The starting design is a 116-residue nanobody modelled against the 3-ketosteroid-9-alpha-hydroxylase oxygenase subunit from Bacilli, or possibly one domain of it. All structures and binding effects described here are predicted by computation, and none is measured. Residues are numbered sequentially along each chain, not by an antibody scheme.

Target: MKTKQKFLVGRLEDLPKQMGYECLIANEKIAIFRLSDDRVKAIRNVCPHKNGPLAEGTVSGDFVFCPLHDYKISLQDGRVEEPDEGCVETYEVDILDGLVYVRI

Starting design: EVKLVESGGGLVQPGGSLRLSCAASGSVSSLFLMGWYRQTPGKQRDLVADILVSRSPRYGDSVKGRFTISRDNTKNTVYLQMNSLKPEDTAVYYCYGITQEGVEYWGQGTQVTVSS

Co-folded model of the target and the binder:
């Protein structure tokens, strides 16, 4: 049984733009980011190399910078940008009536 | 299974007030979001107000300043205080709730009629 479930994480209007928000869902730490154009991205809130809390990282464009070592991570696909290596799991996000859902 | 039960609807004159209540019963500790939608004949359901378990409220534009939503998390109950009622507030008001897991529940609706 590996069907992803939809989880309500909050309302879009309550998310600050260009900042991360941590939530715990199904025992997973999830970082939620509202971008300046109101797209919402969800990734695991753990940097690949030293477990830095990505929700606390600086957001620029479609990227977040890990607060511990400044790894640049794509919010679209979770890949760490070269010259560093690694990836972070991403999660599908739906927005319905201003409510933000993450599929895990 | 969660069941939402509305109460407090009725007939009121323009400028009057009503207070709606919706109690959630069943095997659930707390609904992540509770709120109210309303529907007039021939139209889609419109958000009136909702409120998170943290008690952060949201209001539809047409009711801001006149309606107040609140909740009692120990009773799993949401309240809608409706003041300065207008004929355009006439509708069936539906209680709505959703769990953290995204499971949605709807009440059966209560009629609110604002008429001279």
């Amino acid at each position: 049984m590996k069907t992803k479930q939809k989880f309500l994480v909050g309302r879009l209007e309550d998310l600050p733009k260009q900042m991360g928000y941590e939530c715990l869902i199904a025992n997973e730490k999830i970082a939620i980011f509202r971008l300046s154009d109101d797209r919402v991205k969800a990734i695991r809130n753990v940097c690949p190399h030293k477990n830095g809390p990505l929700a606390e990282g600086t957001v620029s464009g479609d990227f977040v910078f890990c607060p511990l070592h400044d790894y640049k991570i794509s919010l679209q696909d979770g890949r760490v940008e070269e010259p560093d290596e690694g990836c972070v799991e991403t999660y599908e996000v739906d927005i319905l009536d201003g409510l933000v859902y993450v599929r895990i | 299974e969660v069941k939402l039960v509305e109460s407090g609807g009725g007939l009121v004159q323009p400028g009057g007030s009503l207070r709606l209540s919706c109690a959630a019963s069943g095997s659930v500790s707390s609904l992540f979001l509770m709120g109210w939608y309303r529907q007039t004949p021939g139209k889609q359901r419109d958000l009136v107000a909702d409120i998170l378990v943290s008690r952060s409220p949201r209001y539809g534009d047409s009711v801001k300043g006149r309606f107040t939503i609140s909740r009692d998390n120990t009773k799993n109950t949401v309240y809608l205080q409706m003041n300065s009622l207008k004929p355009e507030d006439t509708a069936v008001y539906y209680c709505y709730g959703i769990t953290q897991e995204g499971v949605e529940y709807w009440g059966q609706g209560t009629q609110v009629t604002v008429s001279s």

The nanobody sits along a strand near the target's N terminus. In CDR1, F32 rests on target L8 and V9, and L33 on target L99. CDR2 surrounds target R11: D50 forms a salt bridge with it, L52 lies against it, and S56 hydrogen-bonds to it through backbone and side chain. Binder R58 brings a like charge close to R11, touches target E13 and hydrogen-bonds to the backbone of target D97. In CDR3, I98 contacts target L8, Q100 hydrogen-bonds to the L8 backbone, and E101 leans on target F7.

## Trial 1

With Y96→I and E104→W, predicted affinity is lower than for the starting design. Both original residues lie at the fringe of the interface, Y96 grazing target L99 and Y101, and E104 grazing target K6 and Y101. The variant cannot be placed with confidence, and such light contacts do little to explain the loss.

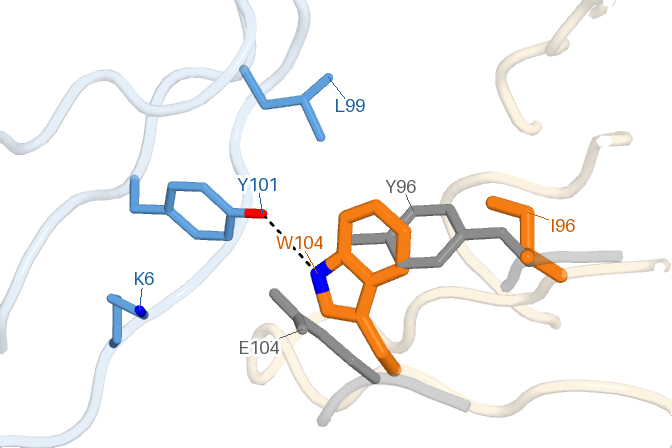
Binder E104→W and Y96→I near target K6, L99 and Y101, with old side chains gray, new ones orange and target residues blue. These views use one predicted model apiece and draw its polar contacts as dashes; a bond that most other predictions lack is treated as absent in the text.

## Trial 2

V28→I, S54→N and G102→A together give higher predicted affinity, and this variant becomes the running best. Positions 28 and 54 make no lasting target contact. G102 only skims target K6, L8 and Y101, whereas A102 settles against K6 and Y101. Its methyl group may fill a small gap, although its effect is not isolated. The gain comes despite looser contact between binder L33 and target L99, and the loss of the R58 hydrogen bond and of the Q100 side-chain bond to target L8.

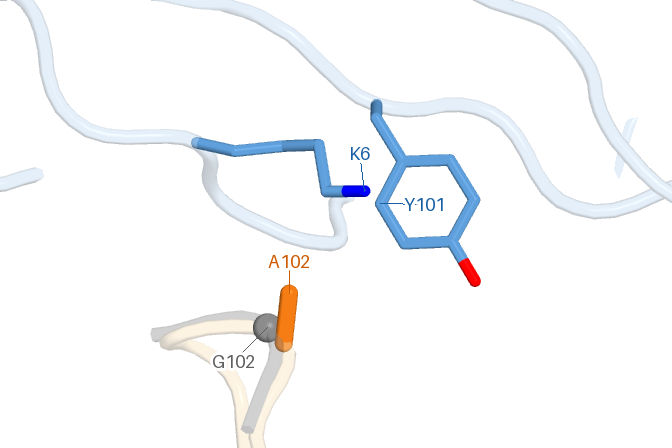
Binder G102→A beside target K6 and Y101.

## Trial 3

L33→G with D50→S leaves predicted affinity much lower than for the running best. L33 only brushes target R11 and L99, but D50 supplies the salt bridge to R11, which neutral serine cannot replace. No reliable pose emerges. Loss of the charge pair is a plausible cause, though glycine also removes the side chain at 33.

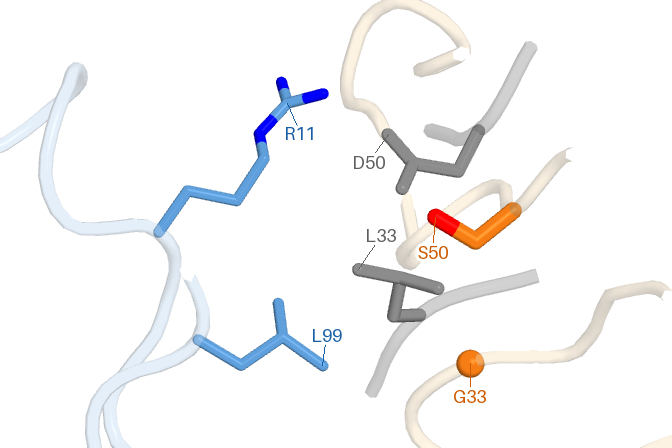
Binder D50→S and L33→G with target R11 and L99.

## Trial 4

Predicted affinity is much lower with L33→Y and D50→G, and the binding geometry is uncertain. Position 33 grows this time, placing an aromatic ring where leucine lightly meets target R11 and L99. What this trial shares with the previous one is the removal of the carboxylate at 50, which points toward the salt bridge without excluding a need for leucine at 33.

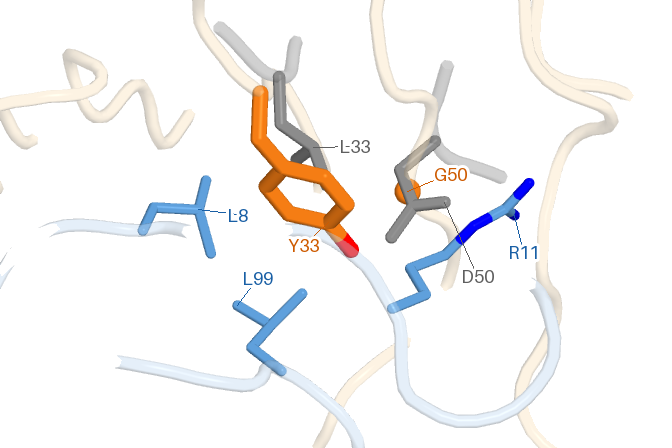
Binder L33→Y and D50→G with target L8, R11 and L99.

## Trial 5

The combination of L33→M, S56→I and E101→R has lower predicted affinity. Several contacts appear: M33 presses on target R11 and L99, R101 hydrogen-bonds to target Q5 while staying on F7, and binder R58 forms a salt bridge with target E13. However, I56 has no hydroxyl and keeps only the backbone bond to R11. Binder I98 also leaves target Y101, and A102 leaves target K6. These losses may outweigh the additions.

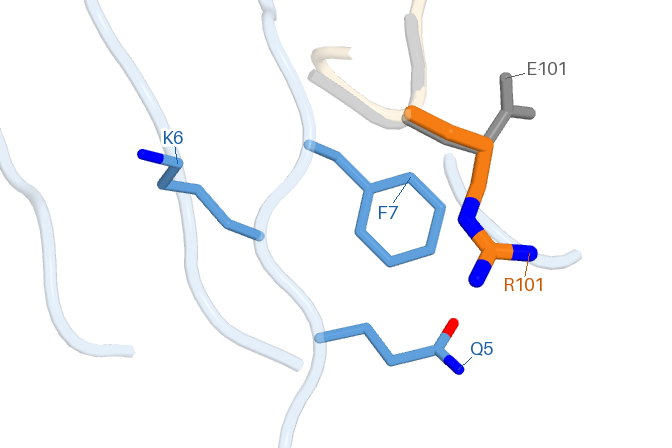
Binder E101→R with target Q5, K6 and F7.

## Trial 6

L52→Q and P57→I result in lower predicted affinity. Q52 still lies against target R11 and adds a hydrogen bond to target D14, while position 57 stays at the edge of R11. The contacts do not account for the decline. Leucine may cover the aliphatic part of the arginine better than a polar amide does, or isoleucine may suit the loop poorly.

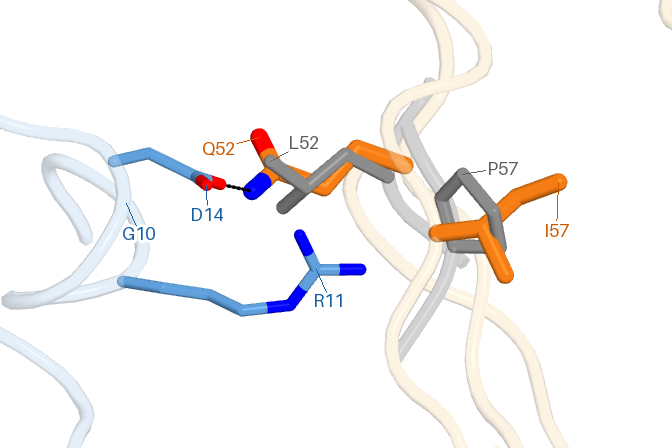
Binder L52→Q and P57→I with target G10, R11 and D14.

## Trial 7

For Q100→F with A102→Y, predicted affinity is far lower. In the running best, Q100 pairs backbone to backbone with target L8, and A102 fits against target K6 and Y101. The variant has no dependable pose. Phenylalanine could in principle keep the backbone bond, so a likely explanation is that one or both rings crowd CDR3 away from the strand.

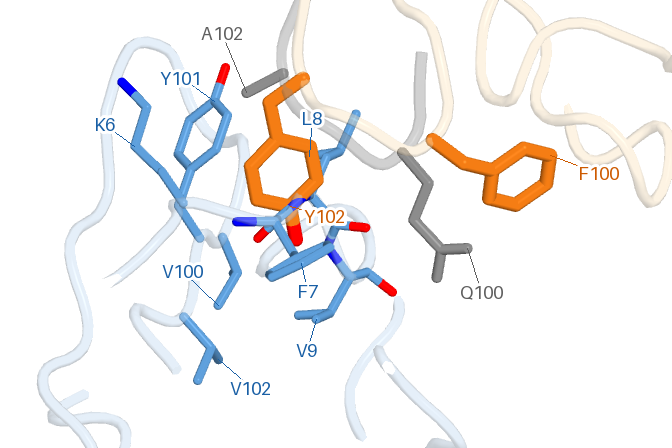
Binder A102→Y and Q100→F, laid onto the earlier design's pose, with target K6, F7, L8, V9, V100, Y101 and V102.

## Trial 8

L33→Y, D50→N and S56→N yield much lower predicted affinity. All three original residues border target R11, L33 only lightly, and the variant's placement is unresolved. Asparagine keeps the shape of aspartate without its charge, so the result fits a need for an anion at 50. Tyrosine at 33 and the loss of the serine hydroxyl may also contribute.

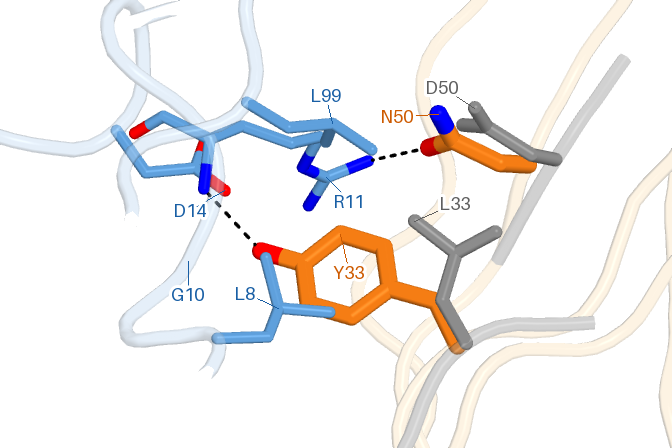
Binder L33→Y and D50→N with target L8, G10, R11, D14 and L99.

## Trial 9

With F32→L and T99→I, predicted affinity is about the same, and the running best stands. The smaller L32 keeps target L8 but no longer reaches V9, and binder position 99 remains marginal to L8. Elsewhere, binder L33, L52 and A102 gain packing on target L99, G10 and F7, respectively. Binder S56 loses its side-chain bond to R11, and I98 its contact with target Y101. These shifts may roughly cancel.

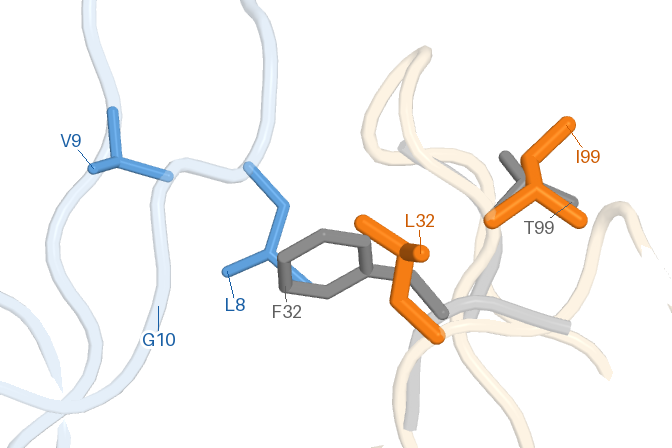
Binder F32→L and T99→I with target L8, V9 and G10.

## Trial 10

Predicted affinity is lower after S56→E and I98→T. Although glutamate might seem a natural partner for target R11, E56 retains only the backbone bond. T98 stays on target L8 but loses Y101, as might be expected of a smaller, more polar residue. Binder L33 and L52 gain packing on target L99 and G10, and R58 recovers its bond to target D97, apparently without compensating.

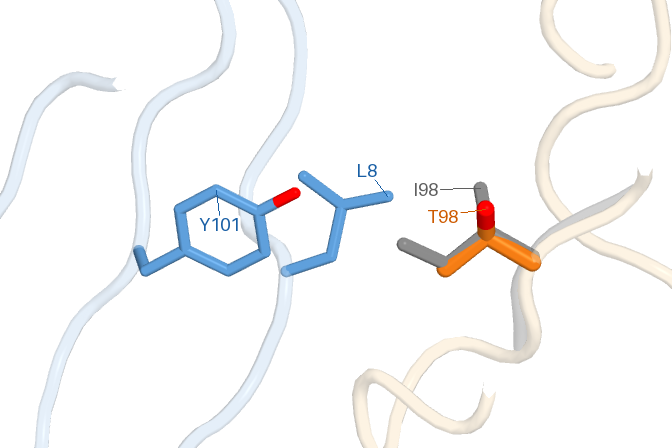
Binder I98→T with target L8 and Y101.

## Trial 11

R55→G with P57→T gives higher predicted affinity, and both mutations enter the running best. Position 55 has no persistent target contact, and T57, like the proline, only grazes target R11. Between them, S56 gains a hydrogen bond to target D14, while binder I98 loses contact with target Y101. Adding glycine and removing proline may free the loop to position S56 better. Removing a positive charge near R11 could also help.

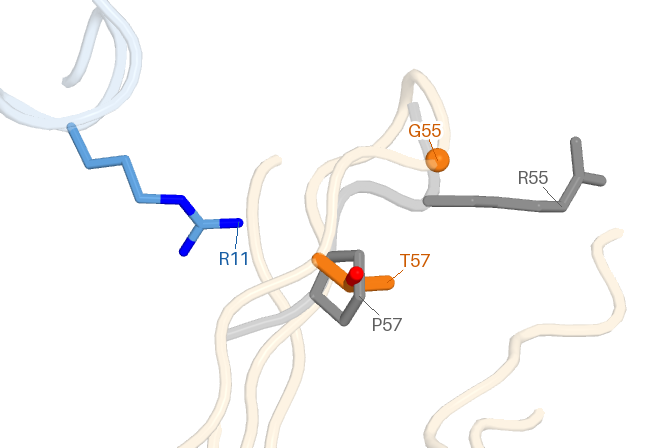
Binder P57→T and R55→G near target R11.

## Trial 12

S30→P and V53→I produce higher predicted affinity, and the variant takes over as the running best. Neither position contacts the target consistently, before or after. Binder F32, however, now reaches target G10 as well as L8 and V9. The effect is presumably indirect, with proline perhaps restraining CDR1 or isoleucine improving packing within the binder.

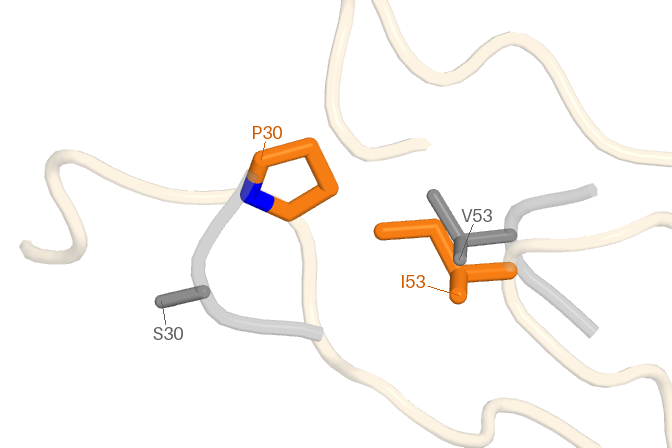
Binder S30→P and V53→I, with no target residue close enough to be drawn.

## Trial 13

L33→I with T57→V makes predicted affinity much lower. L33 rests on target L99 in the running best, whereas I33 shifts to target L8, and binder A102 loses target K6. V57 remains peripheral to target R11. Both mutations are conservative in size, but branching nearer the backbone at 33 may disturb the fit, and the hydroxyl lost at 57 may have supported the loop.

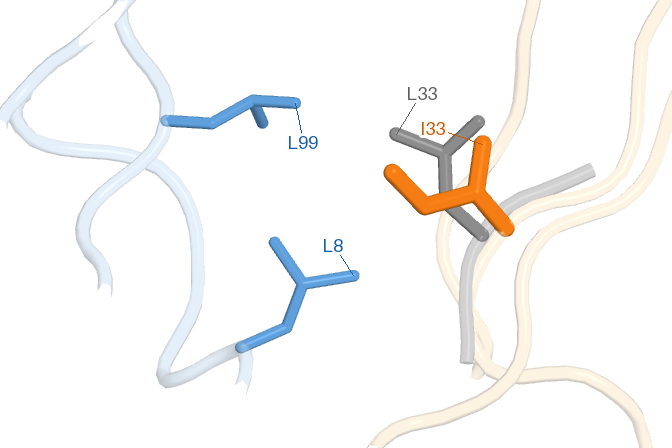
Binder L33→I with target L8 and L99.

## Trial 14

Predicted affinity is far lower for F32→P with L52→V. P32 keeps target L8 but gives up V9 and G10, and V52 keeps target R11 but also gives up G10. Binder Q100 regains its side-chain bond to the L8 backbone. The shorter side chains probably leave the middle of the target strand poorly covered, and proline may additionally distort CDR1.

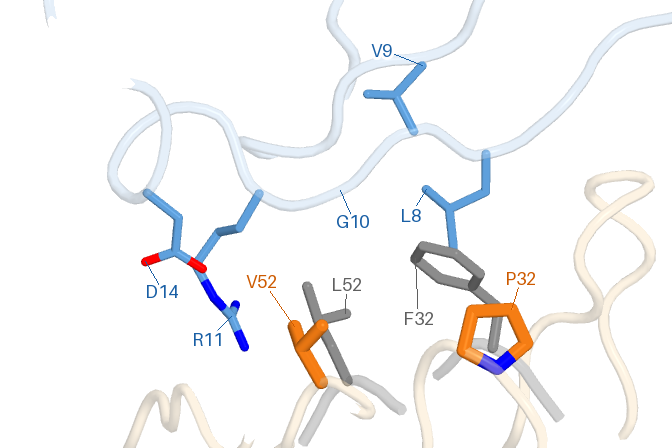
Binder F32→P and L52→V with target L8, V9, G10, R11 and D14.

## Trial 15

F32→W and I98→L lead to lower predicted affinity. Despite its size, W32 contacts only target L8, losing V9 and G10, and neighbouring L33 comes off target L99. L98 adds target Y101 to its L8 contact, and binder D50 gains a backbone hydrogen bond to R11. The indole may be too large to lie where the phenyl ring does.

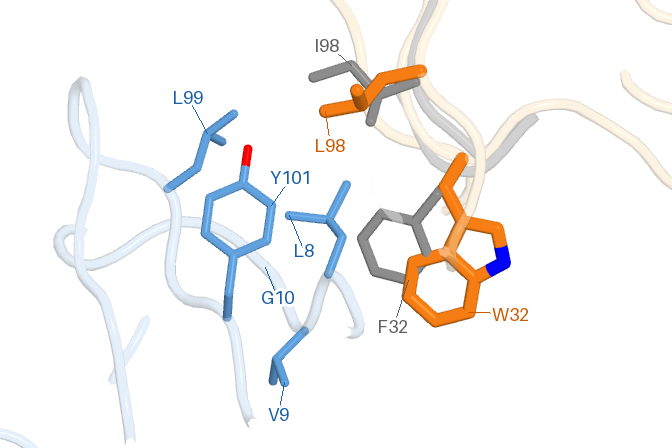
Binder F32→W and I98→L with target L8, V9, G10, L99 and Y101.

## Trial 16

With D50→N, L52→E and S56→D, predicted affinity is much lower. These mutations remove the D50 salt bridge to target R11, the leucine covering G10 and R11, and the serine hydroxyl bonded to R11 and D14. No convincing pose is found. Acids at 52 and 56 do not rescue the design, perhaps because they are badly placed for R11 and repelled by target D14.

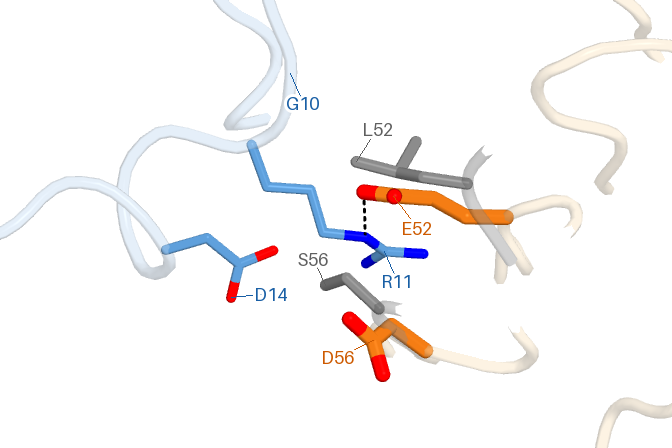
Binder L52→E and S56→D with target G10, R11 and D14.

## Trial 17

R58→Y with E101→T leaves predicted affinity essentially unchanged, so neither is kept. Y58 only brushes target R11, removing the like-charge approach but also the hydrogen bond to target D97. T101 stays on target F7 and adds a backbone hydrogen bond to Q5. Either these positions are tolerant or the gains and losses offset each other.

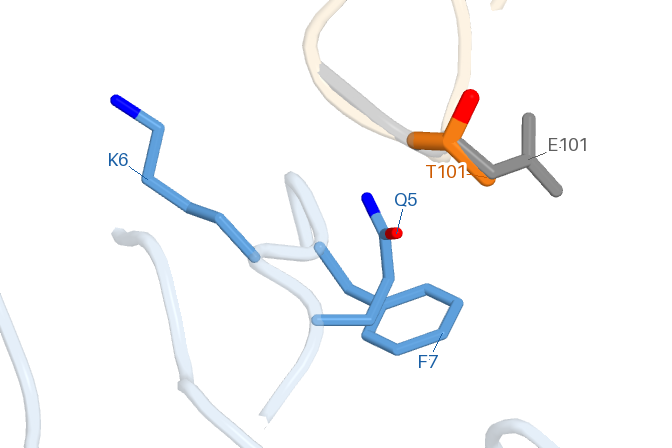
Binder E101→T with target Q5, K6 and F7.

## Trial 18

T99→L and V103→R make no clear difference to predicted affinity, and the running best is retained. Binder position 99 hardly meets target L8 with either residue, and position 103 has no stable target contact. Both side chains probably point away from the interface.

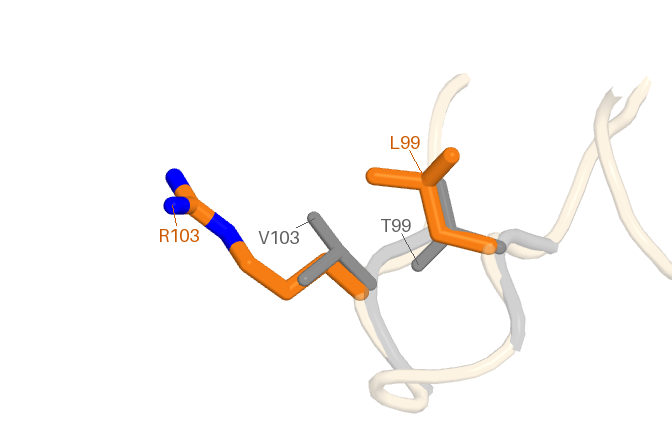
Binder T99→L and V103→R, with no target residue close enough to be drawn.

## Trial 19

F32→L with E101→Y gives far lower predicted affinity. L32 keeps only target L8, and binder L52 also loses target G10. The new tyrosine stays on target F7, and binder D50 gains a backbone bond to R11. F32→L was tolerated in trial 9, so leucine alone is an incomplete explanation. The tyrosine may be costly, or phenylalanine may matter more now that it reaches G10.

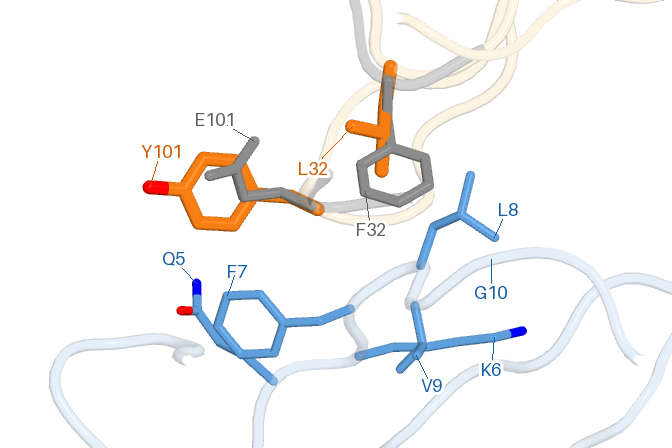
Binder F32→L and E101→Y with target Q5, K6, F7, L8, V9 and G10.

## Final design

The best design comes from trial 12 and carries V28→I, S30→P, V53→I, S54→N, R55→G, P57→T and G102→A. Its predicted affinity is much higher than that of the starting design, and its modelled interface is moderately confident.

Final design: EVKLVESGGGLVQPGGSLRLSCAASGSISPLFLMGWYRQTPGKQRDLVADILINGSTRYGDSVKGRFTISRDNTKNTVYLQMNSLKPEDTAVYYCYGITQEAVEYWGQGTQVTVSS

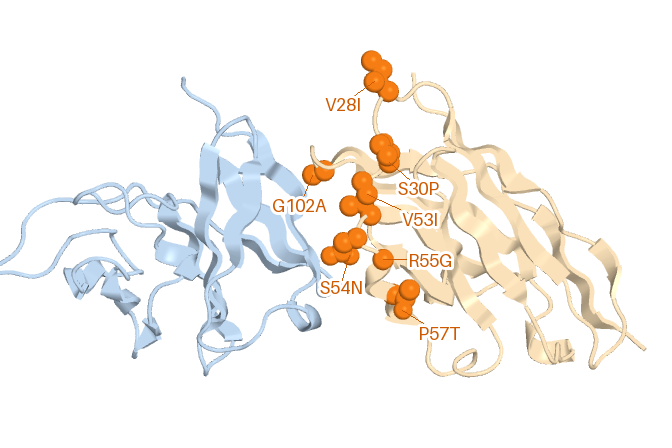
The whole final complex, with the target pale blue, the binder pale orange and side chains that differ from the start as orange spheres.

## What the predictions favor

Because mutations come in groups, the preferences at single positions are inferences. Around target R11, the predictions favor aspartate at binder position 50, leucine at 52 and a small hydroxyl-bearing residue at 56 that can also reach target D14. Every variant lacking D50 has much lower predicted affinity and no well-defined pose.

The neighbouring surface favors closely fitted nonpolar side chains: binder F32 over target L8 to G10, L33 on target L99, I98 on target L8, and a small A102 against target K6 and Y101. Binder Q100 holds the backbone pairing with L8. Binder positions 58, 99 and 103 appear more permissive, and 101 stays on target F7 with every residue tried, though with mixed outcomes.

The predictions disfavor neutralizing D50, moving its charge to 52 or 56, shortening 32 and 52 together, and introducing large rings at 100 and 102 together. They favor preserving the central contacts while adjusting the loop residues around them, since A102 is the only retained mutation that packs directly against the target.